Reading a nanobody's fit to an acidic, alanine-rich site on a mycobacterial protein

An aspartate in a short loop is the landmark of this site: it stands exposed beside helices rich in alanine, with more aspartates nearby. A binder here has to satisfy negative charge and cover a smooth, greasy surface at once. The protein is a DUF732 domain-containing protein from Mycobacteriaceae, and the sequence shown may be only one domain of it. The binder is a nanobody. Structures and outcomes alike are computed: a structure prediction model supplies the poses and scores the interfaces, and nothing here is measured.

Target sequence: MKNTAWLAGPIAAVATGLVAIGAAPIANADGADDTYLRTLQQRGLSWPNGQDQMMINAGHAVCQDFDAGDTMAQTVDDVKKALGVSNMGAGSIVGAAVAAYCPQNRSKM
Starting nanobody: QVQLVESGGGLAKPGGSLRLSCVATGTIISDYIVGWYRQAPGKDRELVAEIIGPRKTVYADSVKGRFTISRDDAKNAVYLQMSDLKSEDTAVYYCNIRGRALMALVSERTEYWGQGTRVTVSS

Here is the predicted structure of the unmutated complex.
């Protein structure tokens, strides 16, 4: 399992050796992306090489659609249609996305 | 080819009512977010109303309580019931459909506009 580095997003930052007082602001969006992808991998999902960014974009889109008022059932169905995955795969993606990107939507699950 | 055809515009007096209709062909609107926008002369296009999800409908503050958006997926249509019309409601009204964020990931075009229907409110 691998992350492809094609992200047009933030530059990964290594905060080793810095004064500990300021460490919290060094956390970056890649940390949530890494957590999301690792969660999917731990749940047994795989996807083609070079598609890490598509998986990440789907996770953010899950959160956008929840924030817009979509139900859990509609969001799972949309993930299935967009990515061509099973119900179980779609449910795992929705769960991982909410946990990593929009935990305020956990109650909708 | 996706087409949205608006109708029902025209001339109204202040306090009057109009019902706008938008019929879609070339796609099925049930999977889309549907809405109405308007553009007055010399102004930017602005949201009037949209149905985002089964429990979420959004209205511009200027039309709340006076306008009602609805959809009829069996007729592939979107409607805007306009009541208590005011001169400031004068504009070209455009029907819009747009895909949800997950649809936009895999489709090159997920937003469509109608050609517009003119509403004029004058005494």
């Amino acid at each position: 399992m691998k992350n492809t580095a094609w992200l047009a997003g933030p530059i990964a930052a290594v905060a080793t050796g810095l004064v500990a007082i300021g460490a919290a602001p060094i956390a970056n969006a890649d940390g949530a992306d890494d957590t999301y992808l690792r969660t999917l991998q731990q749940r047994g999902l795989s996807w083609p090489n070079g598609q890490d960014q598509m998986m990440i974009n789907a996770g953010h889109a899950v959160c956008q659609d929840f924030d817009a008022g979509d139900t859990m059932a509609q969001t799972v169905d949309d993930v299935k249609k967009a990515l061509g995955v099973s119900n179980m795969g779609a449910g795992s993606i929705v769960g991982a996305a909410v946990a990593a990107y929009c935990p305020q939507n956990r109650s909708k699950m | 080819q996706v087409q949205l055809v608006e109708s029902g515009g025209g001339l109204a007096k202040p306090g009057g009512s109009l019902r706008l209709s938008c019929v879609a062909t070339g796609t099925i609107i049930s999977d889309y977010i549907v809405g109405w926008y308007r553009q007055a002369p010399g102004k930017d296009r602005e949201l009037v109303a949209e149905i985002i999800g089964p429990r979420k409908t959004v209205y511009a503050d200027s039309v709340k309580g006076r306008f009602t958006i609805s959809r009829d997926d069996a007729k592939n249509a979107v409607y805007l019931q306009m009541s208590d019309l005011k001169s400031e409601d004068t504009a070209v009204y455009y029907c819009n459909i747009r895909g949800r964020a997950l649809m936009a990931l895999v489709s090159e075009r997920t937003e469509y506009w109608g050609q517009g229907t003119r509403v004029t409110v004058s005494s």

Numbering runs sequentially along each chain, not by an antibody scheme. The landmark is the target's Asp70. In the starting model, the binder's Arg100, in CDR3, forms a salt bridge with it. Next along CDR3, Ala101 and Leu102 make backbone hydrogen bonds to the target's Asp65, and Leu102 also packs against Ala58, Ala61, Val62, Asp78 and Val79 of the target. Leu105 and Val106 cover more of the helices, while CDR2 lies near the target's Asp67 and Ala68. Each trial below is compared with the template, meaning the best design so far; a variant replaces it only by ranking higher.

Trial 1 pairs two CDR2 mutations, Ile52Thr and Lys56Leu. In the template, Ile52 packs against the target's Ala68, and the Lys56 side chain hydrogen-bonds to the backbone of the target's Asp67. The pair ranks lower in the prediction, and the template stays. The model settles on no trustworthy pose, so new contacts cannot be read. Losing the polar, charged end of Lys56 beside an acidic surface is a plausible cause.

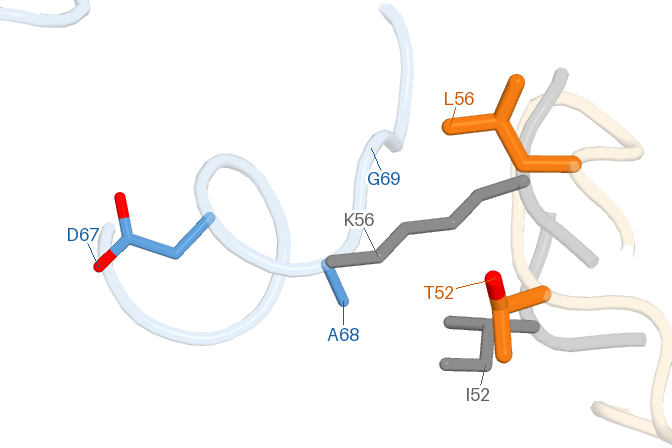
Ile52Thr and Lys56Leu, with old side chains in gray, new ones in orange, and the target's Asp67, Ala68 and Gly69 in blue. Only one of the repeated predictions is pictured each time, with dashes for its possible hydrogen bonds; the text goes by what most predictions agree on, which may be fewer bonds.

Trial 2 makes Arg100Lys and Ser107Ala, both in CDR3. Arg100 packs on the target's Asp70 and bridges to it; Ser107 has no steady contact. The result is a predicted gain, and both mutations enter the template. Lys100 now forms salt bridges with the target's Asp70 and Asp78, and Ala107 packs on its Ala5. The whole pose shifts, bringing the binder's Thr27 and Ile28 to the target's first three residues. Reaching two acids with one positive charge probably helps, though the mutations are not separated.

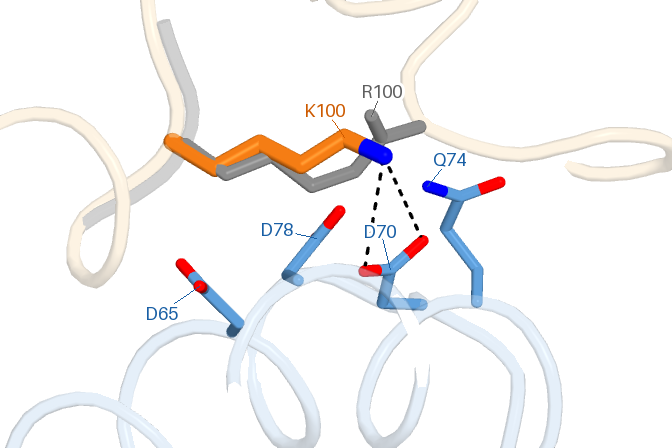
Arg100Lys, with the old binder laid onto the new pose, near the target's Asp65, Asp70, Gln74 and Asp78.

Trial 3 returns to Ile52Thr, now with Met103Leu in CDR3. Ile52 packs on the target's Ala68, and Met103 on its Ala5 and Trp6. This variant suffers a predicted loss and is dropped. Thr52 still packs on Ala68 and its side chain hydrogen-bonds to that residue's backbone, but Leu103 holds no steady contact, and the binder's Thr27 and Ile28 let go of the target's first residues. The lost contacts may outweigh the new hydrogen bond.

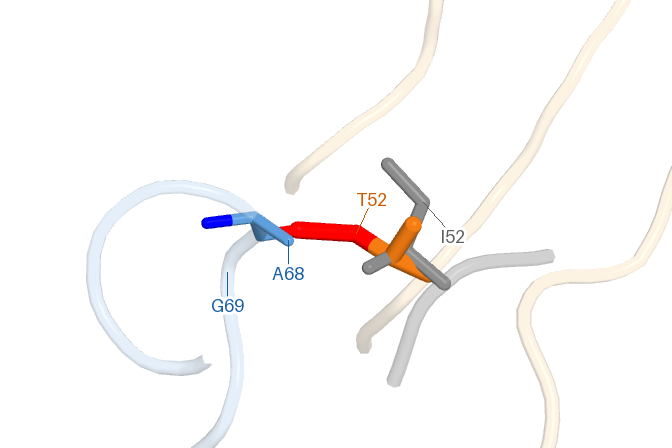
Ile52Thr beside the target's Ala68 and Gly69.

Trial 4 combines Gly53Ser and Pro54Gly in CDR2 with Met103Leu. Gly53 only grazes the target's Gly69 and Asp70, Pro54 packs on its Thr71, and Met103 lies on its Ala5 and Trp6. The trio ranks higher by prediction and becomes the template. Ser53 hydrogen-bonds to the target's Asp70 and packs on its Gln74, while Ile52 spreads onto Gly69 and Asp70. Contacts from Leu103, Thr27 and Ile28 are missing, as in trial 3, so the gain probably owes something to the polar serine meeting an acid; Pro54Gly may share in it.

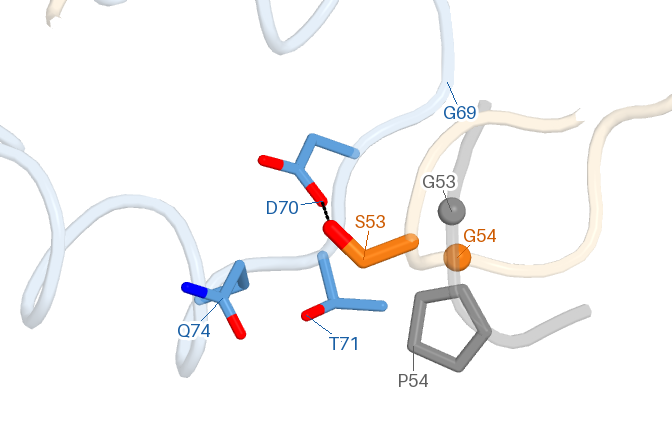
Gly53Ser and Pro54Gly near the target's Gly69, Asp70, Thr71 and Gln74.

Trial 5 tests Ser53Gly, Lys56Gln and Val106Leu. Ser53 holds the hydrogen bond to the target's Asp70, Lys56 packs on its Gly69, and Val106 on its Ala82. A large predicted loss follows, and the template is unchanged. Gly53 and Gln56 make only glancing contact, whereas Leu106 still covers Ala82 and the binder's Leu103 gains packing on the target's Asp78 and Lys81. Removing a polar group and a positive charge from an acidic neighborhood is the likeliest reason.

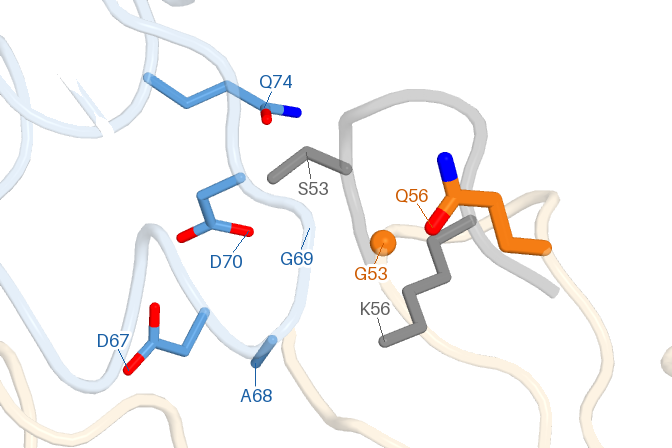
Ser53Gly and Lys56Gln near the target's Asp67, Ala68, Gly69, Asp70 and Gln74.

Trial 6 brings Asp31Trp in CDR1 together with Leu105Ser and Val106Ile in CDR3. Asp31 forms a salt bridge with the target's Lys81, despite sitting close to the like-charged Asp78; Leu105 packs on the target's Met54, Asn57 and Ala58, and Val106 on its Ala82. The prediction puts this variant far below the template, which stands. Its pose is too uncertain to interpret, but the changes remove a charge partner for Lys81 and a greasy side chain from the helix surface.

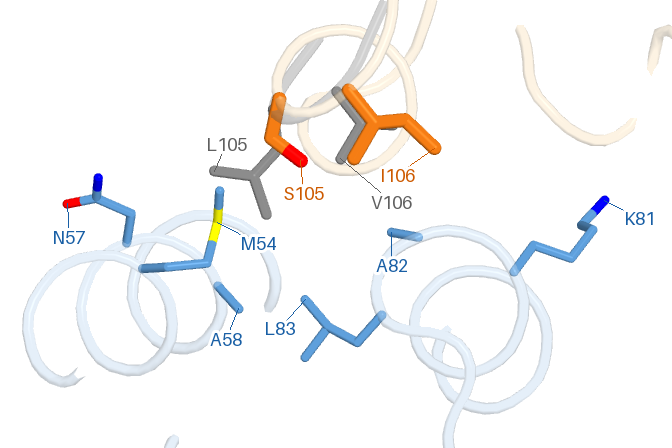
Leu105Ser and Val106Ile, laid onto the earlier design's pose, near the target's Met54, Asn57, Ala58, Lys81, Ala82 and Leu83.

Trial 7 changes Arg55Lys in CDR2 and Leu102Phe in CDR3. Arg55 has little contact with the target's Gly69. Leu102 packs on the target's Ala61, Val62, Asp78 and Val79, with its backbone hydrogen-bonded to Asp65. The predicted loss is large, and neither mutation is kept. No reliable arrangement emerges. Since Arg55Lys preserves charge at a lightly used position, the bulkier aromatic ring at 102 is the likelier problem.

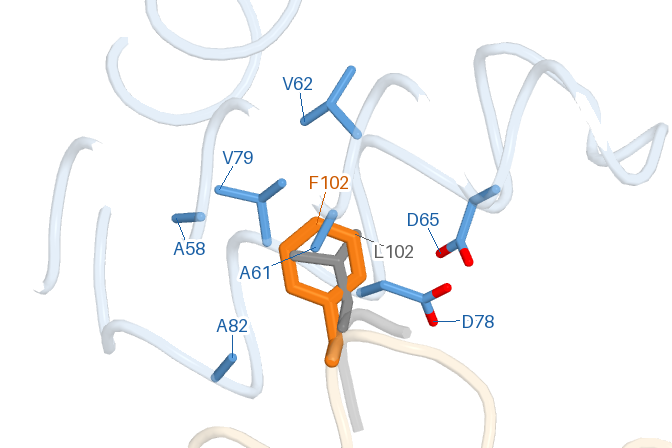
Leu102Phe among the target's Ala58, Ala61, Val62, Asp65, Asp78, Val79 and Ala82.

Trial 8 joins Ser30Asn in CDR1 to Ile52Met and Lys56His in CDR2. Ser30 skims the target's Gln74, Asp78 and Lys81; Ile52 packs on its Ala68, Gly69 and Asp70, and Lys56 on its Gly69. The variant ranks lower in the prediction, so the template holds. Met52 keeps Ala68 and Asp70, and His56 keeps Gly69, while Asn30 has no steady contact. These modest differences don't clearly explain the loss.

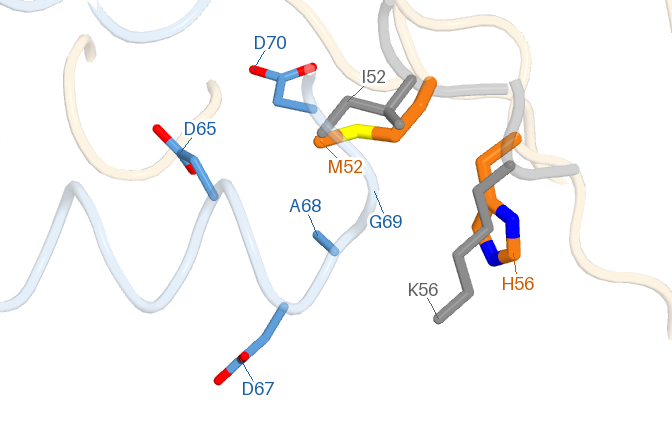
Ile52Met and Lys56His near the target's Asp65, Asp67, Ala68, Gly69 and Asp70.

Trial 9 pairs Ile52Ala with Leu102Tyr. Ile52 covers the target's Ala68, Gly69 and Asp70; Leu102 sits against its Ala61, Val62, Asp78 and Val79, with the backbone bond to Asp65. The outcome is another large predicted loss, leaving the template as it was. The model gives no dependable pose. One side chain shrinks and the other becomes bulkier and more polar, and either could disturb the packing.

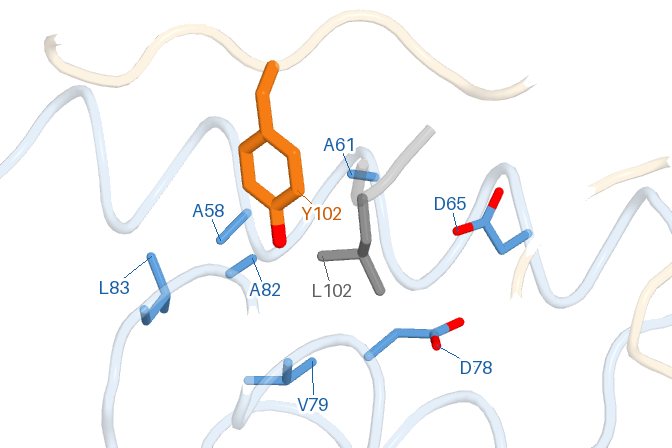
Leu102Tyr, laid onto the earlier design's pose, near the target's Ala58, Ala61, Asp65, Asp78, Val79, Ala82 and Leu83.

Trial 10 puts Lys100Arg alongside Leu102Phe. Lys100 bridges to the target's Asp70 and Asp78, and Leu102 fills the same patch as before. By prediction the pair falls far behind, and it goes no further. Again the pose cannot be trusted. Arginine keeps the positive charge, so the larger ring at 102 is a reasonable suspect, though not an isolated one.

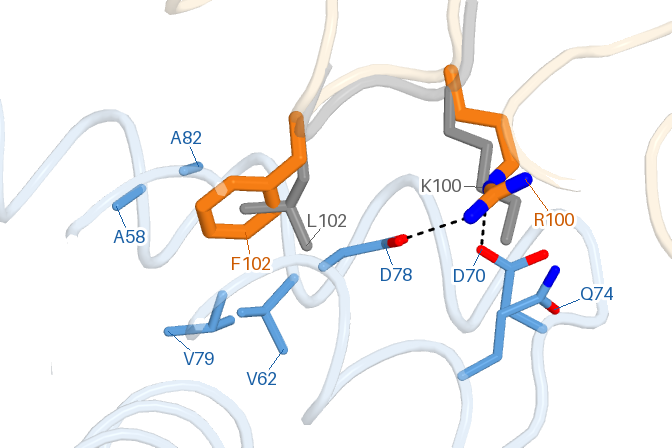
Lys100Arg and Leu102Phe near the target's Ala58, Val62, Asp70, Gln74, Asp78, Val79 and Ala82.

Trial 11 introduces Ile28Asp in CDR1 and brings back Ile52Thr. Ile28 has no steady contact in this template, and Ile52 packs on the target's Ala68, Gly69 and Asp70. The pair earns a predicted gain and is carried forward. Asp28 still touches nothing steadily. The Thr52 side chain hydrogen-bonds to the backbone of the target's Ala68, and that of Lys56 now does the same to Asp67 while packing on Ala68. The added polar contacts probably help, but the share due to Asp28 is unknown.

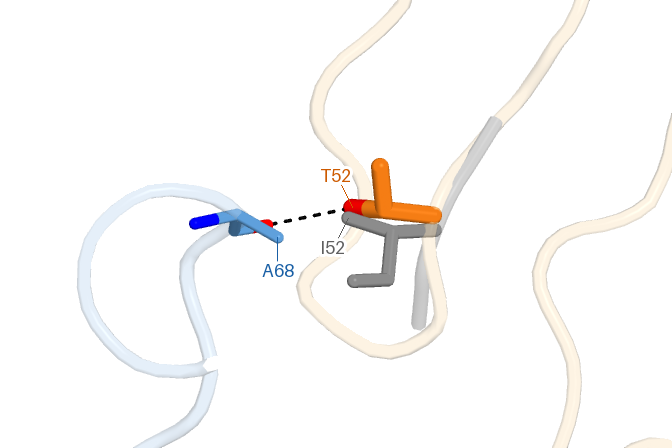
Ile52Thr, with the old binder laid onto the new pose, beside the target's Ala68.

Trial 12 tries Asp31Ser and Lys100Arg. Asp31 now hydrogen-bonds to and packs on the target's Trp6 and bridges to its Lys81, though near Asp78; Lys100 bridges to the target's Asp70 and Asp78. The prediction shows a large loss, and the template remains. Arg100 retains both bridges and adds packing on Asp70 and Gln74, while Ser31 merely brushes Lys81. The pose also shifts. The missing negative charge at 31 is the more visible deficit.

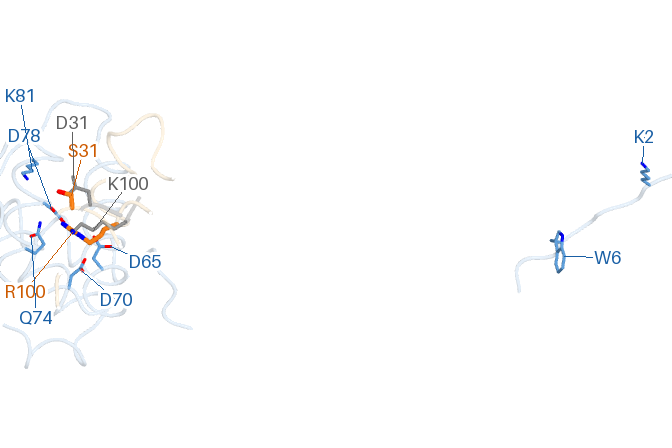
Asp31Ser and Lys100Arg near the target's Lys2, Trp6, Asp65, Asp70, Gln74, Asp78 and Lys81.

Trial 13 makes Leu102Tyr and Val106Leu. In this template Leu102 also packs on the target's Trp6, besides Ala61, Val62, Asp78 and Val79, and keeps its backbone bond to Asp65; Val106 packs on Ala82. The variant ranks far lower in the prediction and is set aside. Without a credible pose, the most that can be inferred is that added bulk fits poorly here.

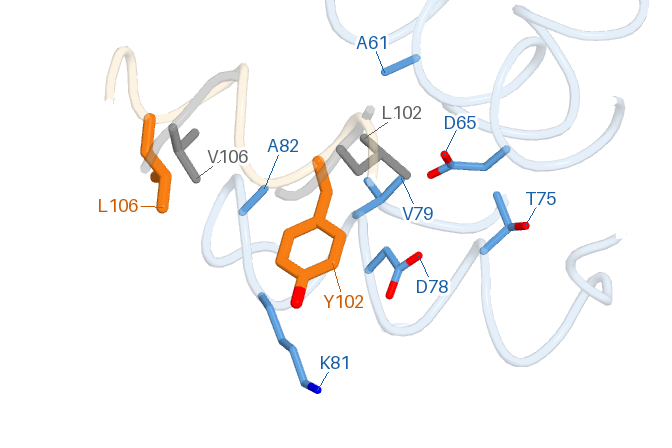
Leu102Tyr and Val106Leu near the target's Ala61, Asp65, Thr75, Asp78, Val79, Lys81 and Ala82.

Trial 14 combines Gly26Asn, Asp31Thr and Leu102Lys. Gly26 has no steady contact, Asp31 serves the target's Trp6 and Lys81, and Leu102 occupies its greasy patch. A large predicted loss results, and the template is retained. The binding arrangement is unresolved. A charged lysine replacing leucine against alanine and valine is a likely cost, as is losing the charge at 31.

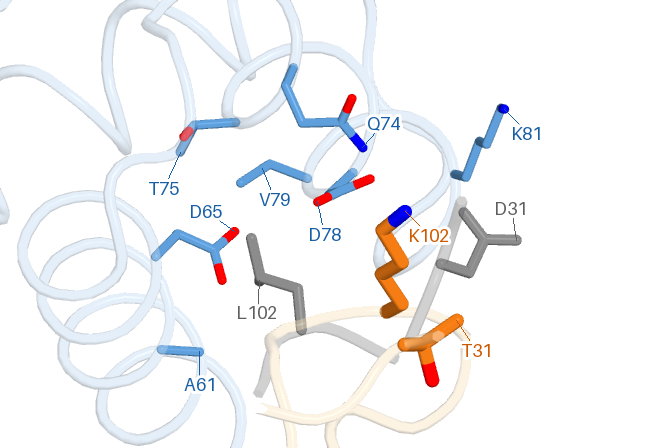
Asp31Thr and Leu102Lys near the target's Ala61, Asp65, Gln74, Thr75, Asp78, Val79 and Lys81.

Trial 15 carries Ser53Asn, Leu105Val and Glu108Met. Ser53 hydrogen-bonds to the target's Asp70, Leu105 packs on its Met54, Asn57 and Ala58, and Glu108 has no steady contact. The predicted ranking drops sharply, so nothing changes in the template. Asn53 barely meets the target's Gln74, the shorter Val105 loses Met54, and Lys56 gives up its bond to the backbone of Asp67. Weaker polar contacts in CDR2 probably contribute.

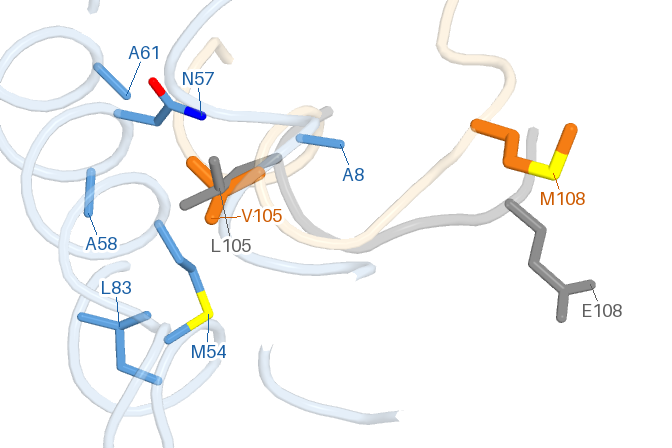
Leu105Val and Glu108Met near the target's Ala8, Met54, Asn57, Ala58, Ala61 and Leu83.

Trial 16 reverses one earlier change with Gly54Pro and adds Arg55Gly. Gly54 makes a backbone hydrogen bond to the target's Asp70; Arg55 has no steady contact. The outcome is a large predicted loss, and the template survives. Pro54 packs on the target's Gly69, Asp70 and Gln74, but the backbone bond is gone, as is Ser53's bond to Asp70, and the pose shifts. Extra packing does not seem to repay the lost polar contacts.

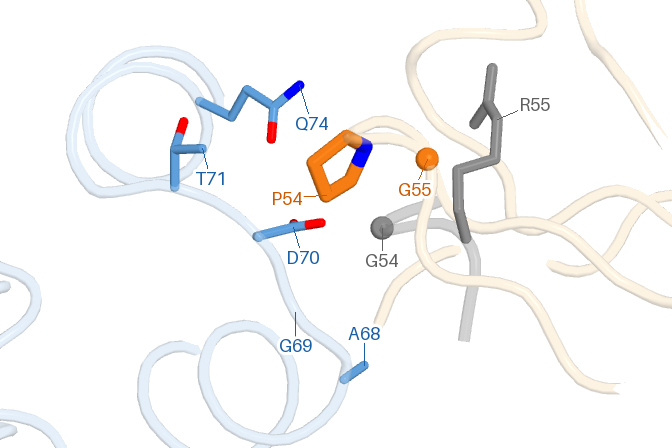
Gly54Pro and Arg55Gly near the target's Ala68, Gly69, Asp70, Thr71 and Gln74.

Trial 17 tests Ile29Leu in CDR1 with Lys56Leu. Ile29 makes no steady contact, while Lys56 bonds to the backbone of the target's Asp67 and packs on Asp67, Ala68 and Gly69, despite the like-charged Lys108 nearby. The pair ranks far lower by prediction and is rejected. Leu56 still packs on Ala68 and Gly69 but cannot replace the side-chain hydrogen bond, which is probably what matters. The pose shifts too.

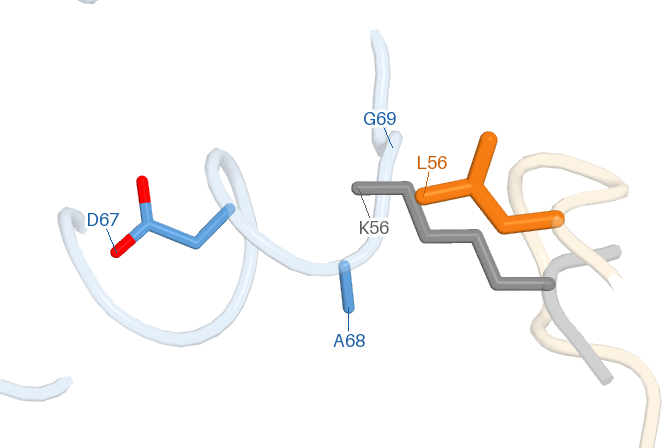
Lys56Leu near the target's Asp67, Ala68 and Gly69.

Trial 18 has Ser30Gly, Leu103Lys and Leu105Lys. Ser30 has no steady contact; Leu103 now packs on the target's Ala5 and Trp6, and Leu105 on its Met54, Asn57 and Ala58. The predicted loss is large, and the template is kept. Lys103 finds no steady partner, and Lys105 reaches only Asn57 and Ala61 in a shifted pose. Two charged side chains probably suit this greasy surface badly.

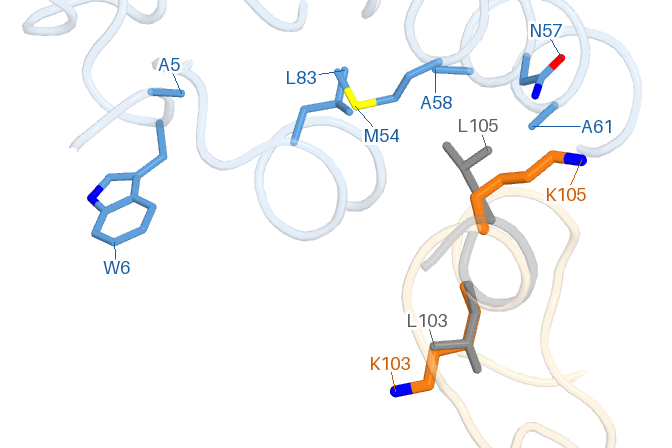
Leu103Lys and Leu105Lys near the target's Ala5, Trp6, Met54, Asn57, Ala58, Ala61 and Leu83.

Trial 19 sets Leu103Ala beside Leu105Trp. The two leucines hold the same target residues as in trial 18. The prediction places this variant far below the template, which is not replaced. Trp105 keeps its old contacts and adds the target's Ala82 and Leu83, yet Ala103 loses Ala5 and Trp6. The shortened side chain at 103 may explain part of the loss; greater contact at 105 plainly does not rescue the design.

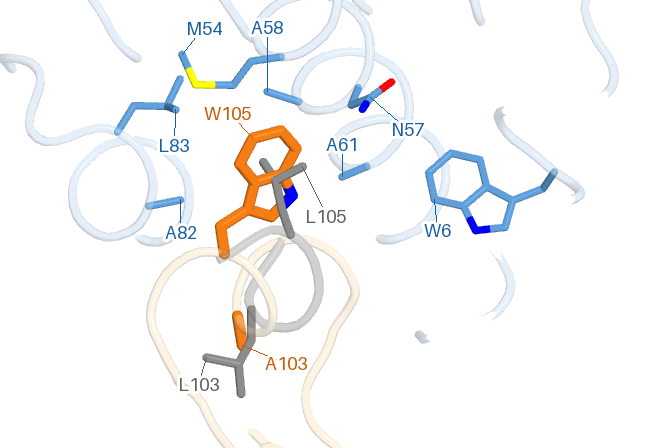
Leu103Ala and Leu105Trp near the target's Trp6, Met54, Asn57, Ala58, Ala61, Ala82 and Leu83.

The overall best is therefore the design from trial 11, a large predicted gain over the start. It carries Ile28Asp, Ile52Thr, Gly53Ser, Pro54Gly, Arg100Lys, Met103Leu and Ser107Ala, and its modelled interface is confident.

Final nanobody: QVQLVESGGGLAKPGGSLRLSCVATGTDISDYIVGWYRQAPGKDRELVAEITSGRKTVYADSVKGRFTISRDDAKNAVYLQMSDLKSEDTAVYYCNIRGKALLALVAERTEYWGQGTRVTVSS

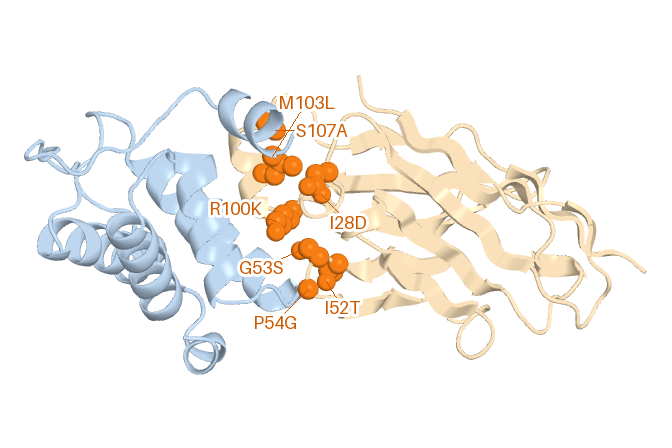
The whole final complex, target in pale blue and binder in pale orange, with side chains that differ from the start as orange spheres.

What the predictions favor is a greasy CDR3 center framed by well-placed polar and charged groups. At binder position 102, leucine suits the patch around the target's Ala61, Val62 and Val79; phenylalanine, tyrosine and lysine all come with large losses, though always alongside other mutations. Leucine is also favored at 105, where serine, valine, lysine and tryptophan each appear in losing variants, and valine at 106, where leucine and isoleucine do. At 103, leucine has a mixed record against methionine, but lysine and alanine appear only in large losses.

Around the acids, a positive charge at 100 suits the target's Asp70 and Asp78. Lysine is in the best design, but its edge over arginine is never isolated. Lysine at 56 looks valuable for its bond to the backbone of the target's Asp67: leucine, glutamine and histidine all accompany losses. Aspartate at 31 can pair with the target's Lys81, and tryptophan, serine and threonine there all coincide with large losses. Serine at 53 and glycine at 54 suit the Asp70 loop better than the alternatives tried, again in combination. Threonine at 52 depends on its surroundings, losing twice before it gains.

The things to avoid, on this evidence, are bulk or charge at 102, lost polar contacts in CDR2, and the assumption that more packing means a better predicted binder.